A nanobody against an AbiEi antitoxin domain

The surface this nanobody covers has two parts: a helical patch where hydrophobic side chains lie beside glutamates, and a loop rich in tryptophan, leucine and methionine. It belongs to an alphaproteobacterial transcriptional regulator with the AbiEi antitoxin domain of a type IV toxin-antitoxin system.

Target sequence: MFTDPKLGVIEGKNSGLPWDWGLTMSTPERAILEAMDELPHHESFHTLDMVFESLTTLRPRLISDLLQACQKIKVKRLFFVFADRHDHPWRKRIDPQAFNLGSGDRALIQGGKIHPRYRIMVPEEFVKPEAEHGA

Starting nanobody: QVQLVESGGGLVQAGGSLRLSCAASGSFLILYGVGWYRQAPGKQRELVAAIYGVSRTKYADSVKGRFTLSRDNAKNTVYLQMNSLKPEDTAVYYCNVEQEEDYWGQGTQVTVSS

Predicted starting complex, target first:
Amino acid sequence: MFTDPKLGVIEGKNSGLPWDWGLTMSTPERAILEAMDELPHHESFHTLDMVFESLTTLRPRLISDLLQACQKIKVKRLFFVFADRHDHPWRKRIDPQAFNLGSGDRALIQGGKIHPRYRIMVPEEFVKPEAEHGA
Amino acid sequence: QVQLVESGGGLVQAGGSLRLSCAASGSFLILYGVGWYRQAPGKQRELVAAIYGVSRTKYADSVKGRFTLSRDNAKNTVYLQMNSLKPEDTAVYYCNVEQEEDYWGQGTQVTVSS
């Protein structure tokens, strides 16, 4: 998924507990992008909506580096759908136009609505209904 | 700060099965590496199984092929399915996130009778 496999990865032992089983942990920034790849079949939009709501303190530089390294257009488009929906303070530090989001429409699900900005089909509640100029 | 509650332990005959649950509040387990540990009387706590990322799992040699991890993110819960249980699996089982080593719950007792 990423051109740099070590971006957003925590290596080594942290607490004196023996983690020499060769497992590496993702930071929250990397973990949420990995979770986007599971939509729609192995994870639900509503579950990830709740998770994304909790991500109030993500690091914009790390997210931006991960998005530049990300090879999956679906993942990047979905990330911005959720990021625009939740509008956490760190979202303002990230410009979607700085990244390759591909072109054309993406039919990810049936029975949804094409997101007007990111051109990927998502559940209707993920398409902003209103407050464009009031926000 | 994630809070974890273990459940699903009990008394079972050798060869039997149990499913342990690790339910979280305060944060979401999909964002963490989660380990199952066990401690038998008079022994040190040992890591038994771990799940990281979406589906990366690893097991202690003593439980490979018998224990299986899974995750249900809608319930914010990680499960440990324990099959073909042996008396030496008798212990208190704990779950913990890799980044929060100072916080341990009460655990759930597993007792395997011969």

All structures and outcomes here come from computation, not from experiment. Numbering runs sequentially along each chain, without an antibody scheme.

Initially, the binder's CDR1 residues Phe28, Ile30 and Leu31 gather around target Val51 on the helical patch. Binder Tyr52 and Lys58 in CDR2, Glu98 in CDR3 and framework Leu47 cover the target loop from Trp19 to Met25. Each mutant is built on the best design so far, the current lead, and compared with it.

1. The p.Phe28Leu + p.Tyr52Asp + p.Tyr59Phe mutant is likely to bind far less avidly than the current lead, the starting nanobody. No reliable pose emerges. In the lead, Phe28 lies against target Met50, Val51 and Ser54, and Tyr52 against target Thr24 and Met25, while Tyr59 only grazes target Trp21. Losing two well-placed rings may be costly, although their effects cannot be separated.

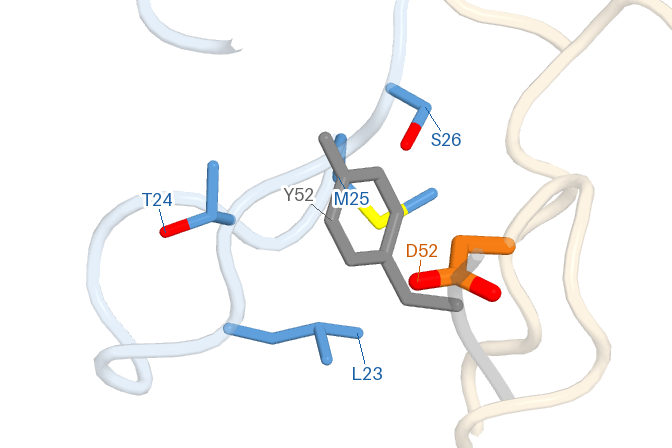
The p.Tyr52Asp site near target Leu23, Thr24, Met25 and Ser26, with the old side chain gray, the new one orange and target residues blue, as in all close-ups. In every panel, a dashed line is a polar contact in that particular model; only those that persist from model to model count as bonds in the text.

2. Within the binder, p.Ile30Val + p.Tyr52Asn is predicted to decrease affinity sharply. Again the complex cannot be modelled with confidence. Valine shortens the side chain that meets target Val51, and asparagine replaces the ring against target Met25 with a small amide. Either could weaken hydrophobic packing.

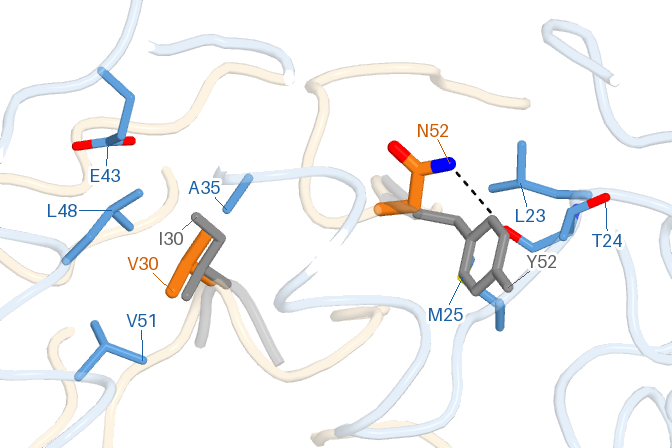
The p.Tyr52Asn and p.Ile30Val sites with target Leu23, Thr24, Met25, Leu48 and Val51.

3. The combination p.Ile30Leu + p.Lys58Ile + p.Gln99Leu appears highly detrimental to predicted binding. There is no dependable pose to inspect. Isoleucine cannot make the hydrogen bond from Lys58 to the backbone of target Trp21, and leucine changes the branching against target Val51. Gln99 has only marginal contacts to lose. The responsible substitution remains unknown.

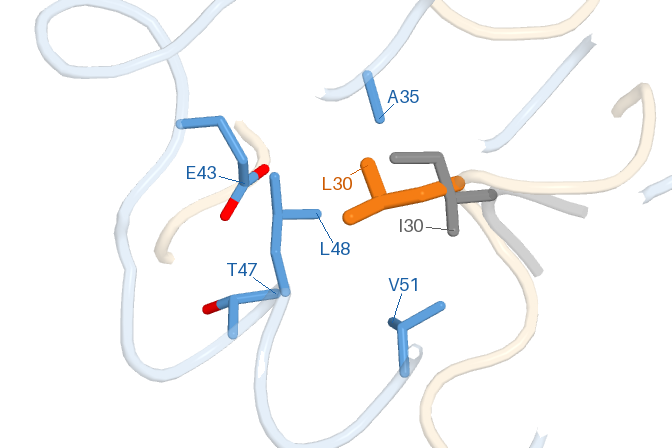
The p.Ile30Leu site among target Ala35, Glu43, Thr47, Leu48 and Val51.

4. If the binder takes on p.Gly35Tyr + p.Tyr52Phe + p.Glu101Phe, its engagement with the target will likely be preserved. Phe52 packs against target Thr24 and Met25 as tyrosine does, suggesting that the hydroxyl is dispensable. In CDR1, Tyr35 reaches target Leu23, and in CDR3, Phe101 reaches target Ser15. Neither position had a steady contact before, yet the added packing brings no net gain and the lead stands.

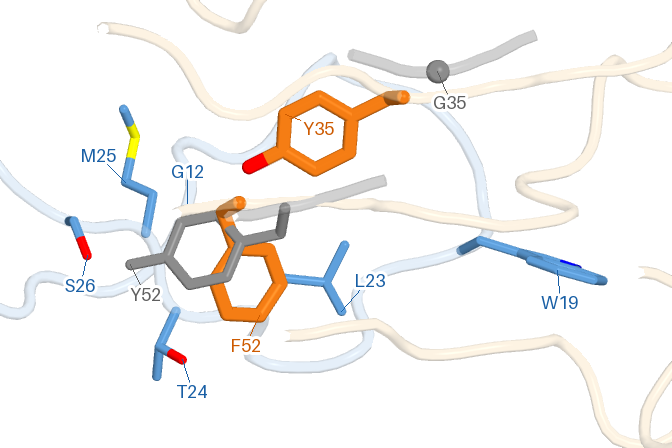
The p.Tyr52Phe and p.Gly35Tyr sites beside target Trp19, Leu23, Thr24 and Met25.

5. Binding-wise, the p.Lys58Phe + p.Gln99Arg mutant is predicted to be essentially unchanged. Phe58 keeps the packing on target Trp21 and Leu23 without lysine's hydrogen bond, so that bond seems expendable, at least when a ring takes over. Arg99 only brushes target Pro28, and binder Ala60 loses touch with target Trp21. These substitutions are not kept.

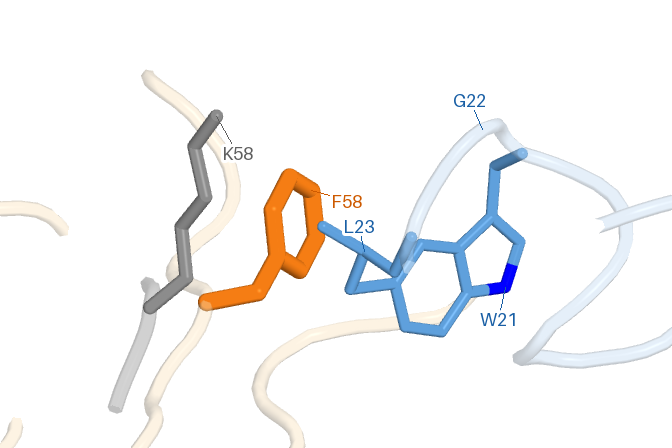
The p.Lys58Phe site with target Trp21, Gly22 and Leu23.

6. The p.Leu31Val + p.Tyr52Asp + p.Tyr59Ser mutant is expected to bind much less avidly than the current lead. Its placement on the target is uncertain. Valine may be too short to span target Val51 and Leu55 as Leu31 does, and aspartate again puts a charge where a ring meets target Met25. Ser59 removes another ring, though one with little target contact.

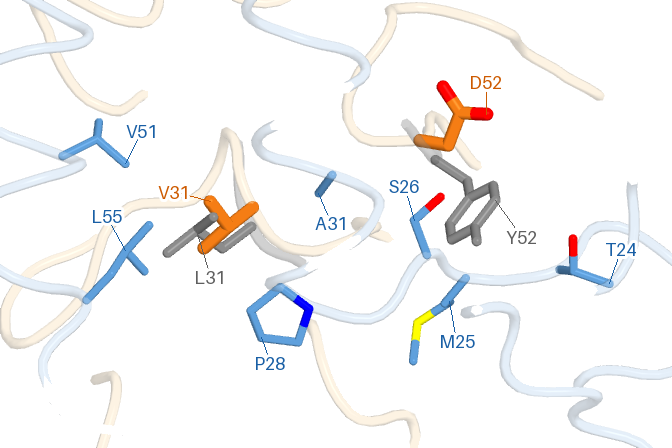
The p.Leu31Val and p.Tyr52Asp sites with target Thr24, Met25, Val51 and Leu55.

7. Within the binder, p.Phe28Trp + p.Asn96Val + p.Glu98Asp increases predicted affinity. Trp28 still covers target Met50 and Val51, though no longer Ser54. In CDR3, Glu98 had rested on target Met25, whereas the shorter Asp98 lies against target Lys13 and hydrogen-bonds to target Ser15, plausibly better company for a carboxylate. Val96 grazes that serine, and binder Asp102 now packs on it. The three substitutions share the credit and pass into the new lead.

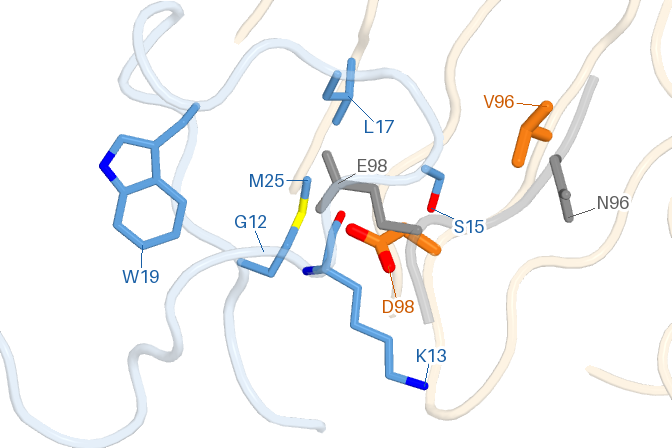
The p.Glu98Asp and p.Asn96Val sites near target Lys13, Ser15, Leu17, Trp19 and Met25.

8. The set p.Trp28Phe + p.Leu31Phe + p.Tyr52Asn appears strongly detrimental to binding in the model. Phe28 regains target Ser54, and Phe31 adds target Pro28 and Ala31 to leucine's contacts, but binder Ile30 loses target Val51. Asn52 stays on target Leu23 and Met25 and hydrogen-bonds to the backbone of target Thr24. Crowding in CDR1 or loss of the ring at 52 may outweigh these additions.

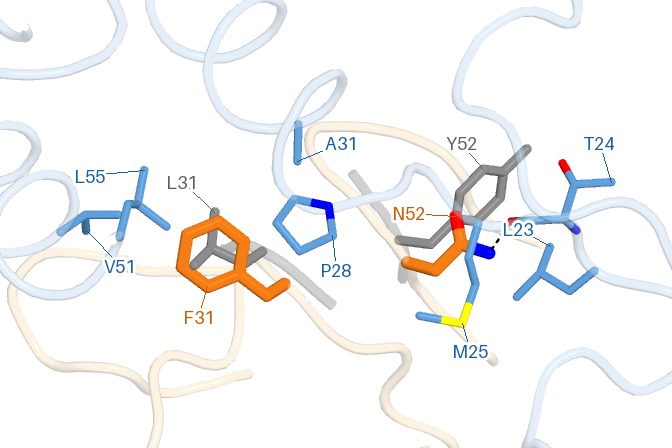
The p.Leu31Phe and p.Tyr52Asn sites with target Leu23, Thr24, Met25, Pro28, Ala31 and Val51.

9. If the binder takes on p.Trp28Ser + p.Lys58Gly + p.Val96Leu, its engagement will likely be severely impaired. Ser28 lets go of target Met50 and Val51, and Gly58 retains just a trace of contact with target Trp21. Leu96 reaches target Leu17 and CDR1 finds other contacts, but the hydrogen bond from binder Asn73 to target Glu43 disappears. Stripping large side chains from both parts of the interface probably unsettles the pose.

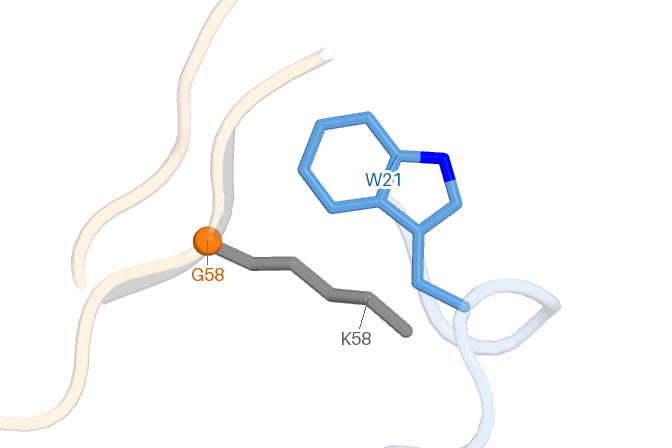
The p.Lys58Gly site beside target Trp21, with the old binder laid onto the new pose.

10. Binding-wise, the p.Ile30His + p.Gly33Ser mutant is predicted to be greatly impaired. No credible complex is obtained. Histidine brings a polar ring to the contact with target Val51, while serine adds a side chain in CDR1 close to target Met25. Valine, leucine and histidine at 30 have all accompanied an uncertain pose, hinting that isoleucine's shape matters, though none is tested alone.

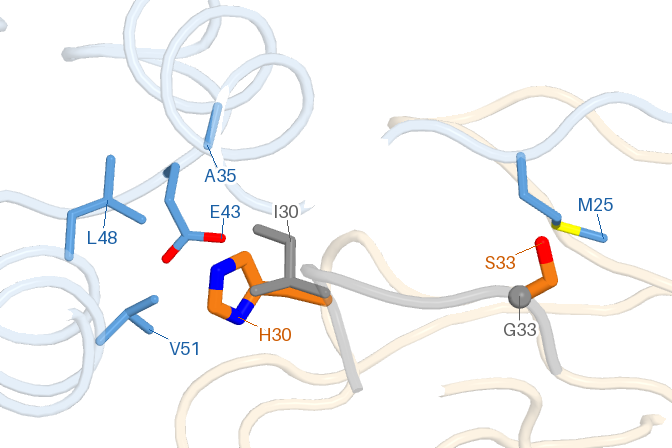
The p.Ile30His and p.Gly33Ser sites near target Met25, Leu48 and Val51, with the mutant laid onto the earlier design's pose.

11. The p.Trp28His + p.Tyr52Lys mutant is likely to bind far less avidly than the current lead. His28 keeps target Val51 but loses Met50. Lys52 hydrogen-bonds to target Thr24 and packs on Met25 and Ser26, giving up tyrosine's contact with target Leu23. The bond from binder Asp98 to target Ser15 also goes. New polar bonds seem a poor exchange for hydrophobic cover here.

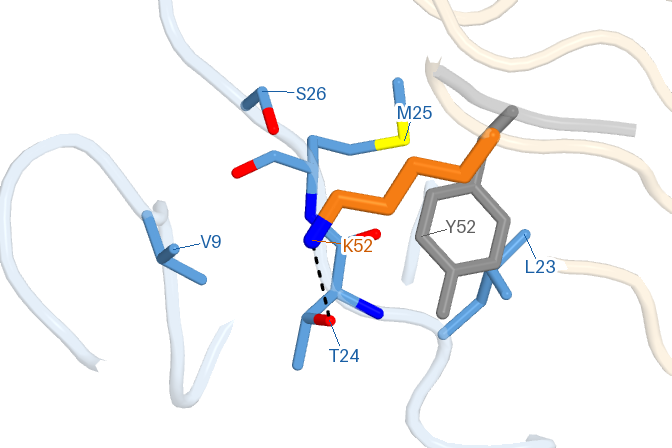
The p.Tyr52Lys site with target Val9, Leu23, Thr24, Met25 and Ser26.

12. Within the binder, p.Gly33Asn + p.Gln99Ala is expected to increase affinity. Where glycine only skims target Met25, Asn33 packs against it and hydrogen-bonds to the backbone of target Thr24. Binder Tyr52 gives up both residues but stays on target Leu23, and binder Ala50 gains target Trp21. Ala99, like the glutamine, hardly meets the target. Asn33 is the more plausible contributor, but this is not isolated, and both substitutions enter the lead.

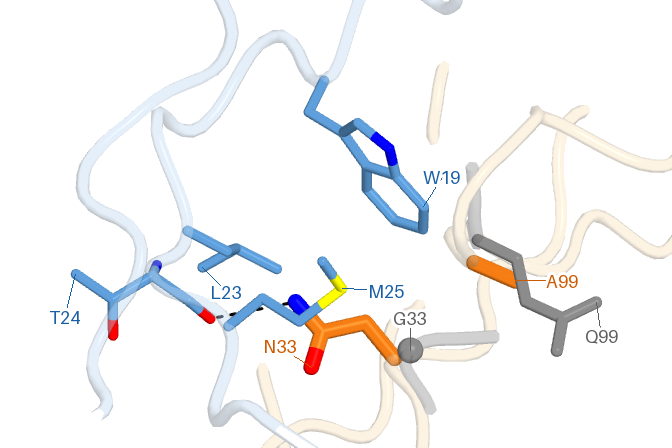
The p.Gly33Asn and p.Gln99Ala sites with target Trp19, Leu23, Thr24 and Met25.

13. The pair p.Gly35Arg + p.Tyr59Trp appears very detrimental to predicted binding. Arg35 gains packing on target Leu23, and Trp59 remains as peripheral to target Trp21 as tyrosine, so the contacts do not explain the loss. Tyrosine at 35 is tolerated in mutant 4, which points toward arginine's charge or the change at 59 more than toward bulk at 35.

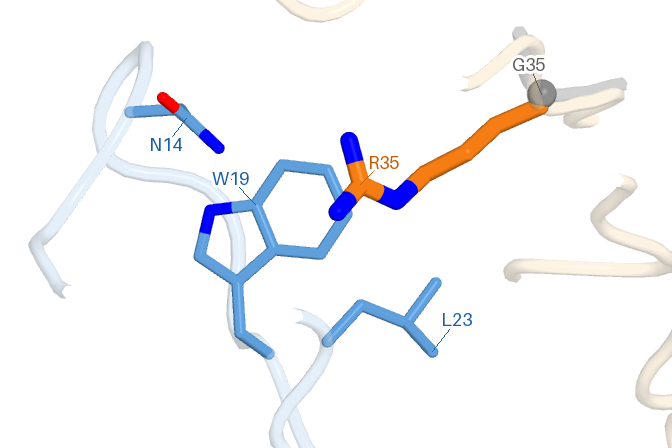
The p.Gly35Arg site near target Asn14, Trp19 and Leu23.

14. If the binder takes on p.Val34Thr + p.Thr57Ile, its engagement will likely be enhanced. Thr34 in CDR1 lightly touches target Trp19, where valine has no steady contact, and position 57 in CDR2 makes no lasting contact before or after. Direct contacts hardly account for the gain, which may reflect how the binder's loops are supported. This mutant becomes the lead.

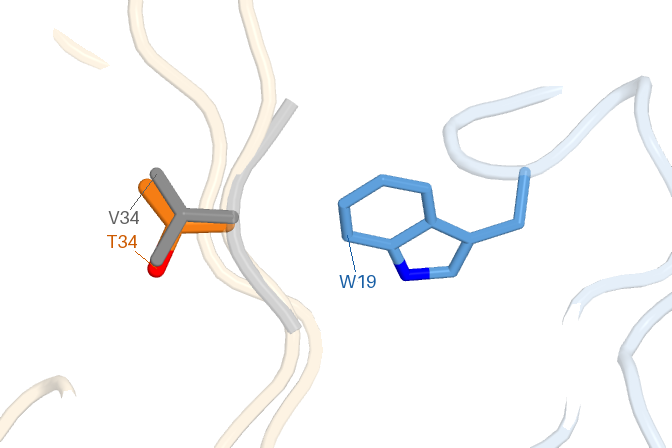
The p.Val34Thr site beside target Trp19.

15. Binding-wise, the p.Trp28His + p.Tyr52Asn mutant is predicted to be heavily impaired. His28 still meets target Met50 and Val51, but with a smaller, more polar ring. Asn52 trades packing on target Leu23 for a hydrogen bond to the backbone of target Thr24, and binder Val96 gains target Trp19. As in mutant 11, reduced hydrophobic cover is a reasonable explanation.

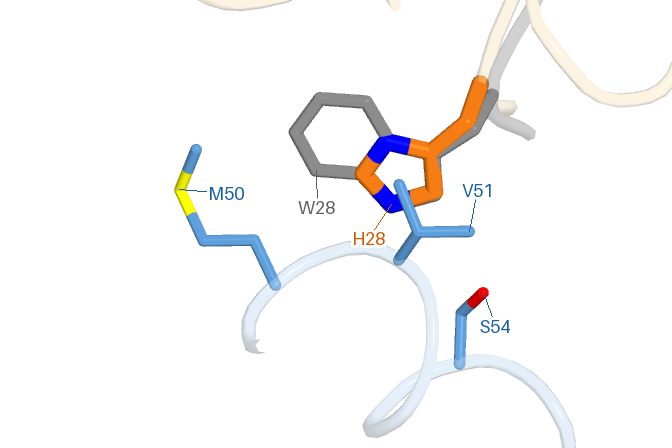
The p.Trp28His site with target Met50, Val51 and Ser54.

The best design overall is mutant 14, which carries p.Phe28Trp + p.Gly33Asn + p.Val34Thr + p.Thr57Ile + p.Asn96Val + p.Glu98Asp + p.Gln99Ala. Its interface is modelled with confidence, and its predicted binding is far better than that of the starting nanobody.

Final nanobody: QVQLVESGGGLVQAGGSLRLSCAASGSWLILYNTGWYRQAPGKQRELVAAIYGVSRIKYADSVKGRFTLSRDNAKNTVYLQMNSLKPEDTAVYYCVVDAEEDYWGQGTQVTVSS

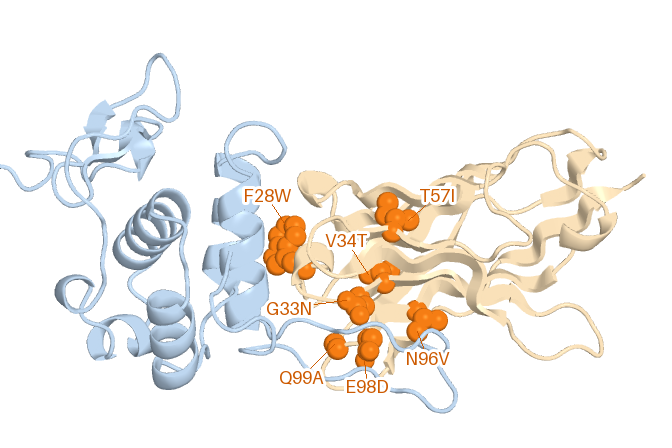
The whole final complex, with the target pale blue, the binder pale orange and the side chains that differ from the start shown as orange spheres.

On the target's helical patch, the predictions favor hydrophobic cover of Met50, Val51 and Leu55, supplied by a large aromatic residue at binder position 28, isoleucine at 30 and leucine at 31. Nearby, binder Val54 rests on target Glu34, Ala35 and Glu38, and binder Asn73 hydrogen-bonds to target Glu43.

On the target's loop, they favor an aromatic ring at binder position 52 against target Leu23, and lysine or phenylalanine at 58 against target Trp21. Binder Leu47 and Ala50 cover target Trp19 and Trp21, while Val96, Asp102 and Trp104 meet target Pro18. Polar groups fit where they have partners: binder Asn33 bonds to the backbone of target Thr24, Tyr37 to that of target Pro18 and Trp19, and Asp98 forms a salt bridge with target Lys13 and a hydrogen bond with Trp19.

The predictions discourage aspartate, asparagine or lysine at binder position 52, small or polar residues at 28, glycine at 58, and replacing Ile30, Leu31 or Tyr59, although every such substitution comes with others. Above all, they favor adding polar contacts while keeping the hydrophobic packing in place.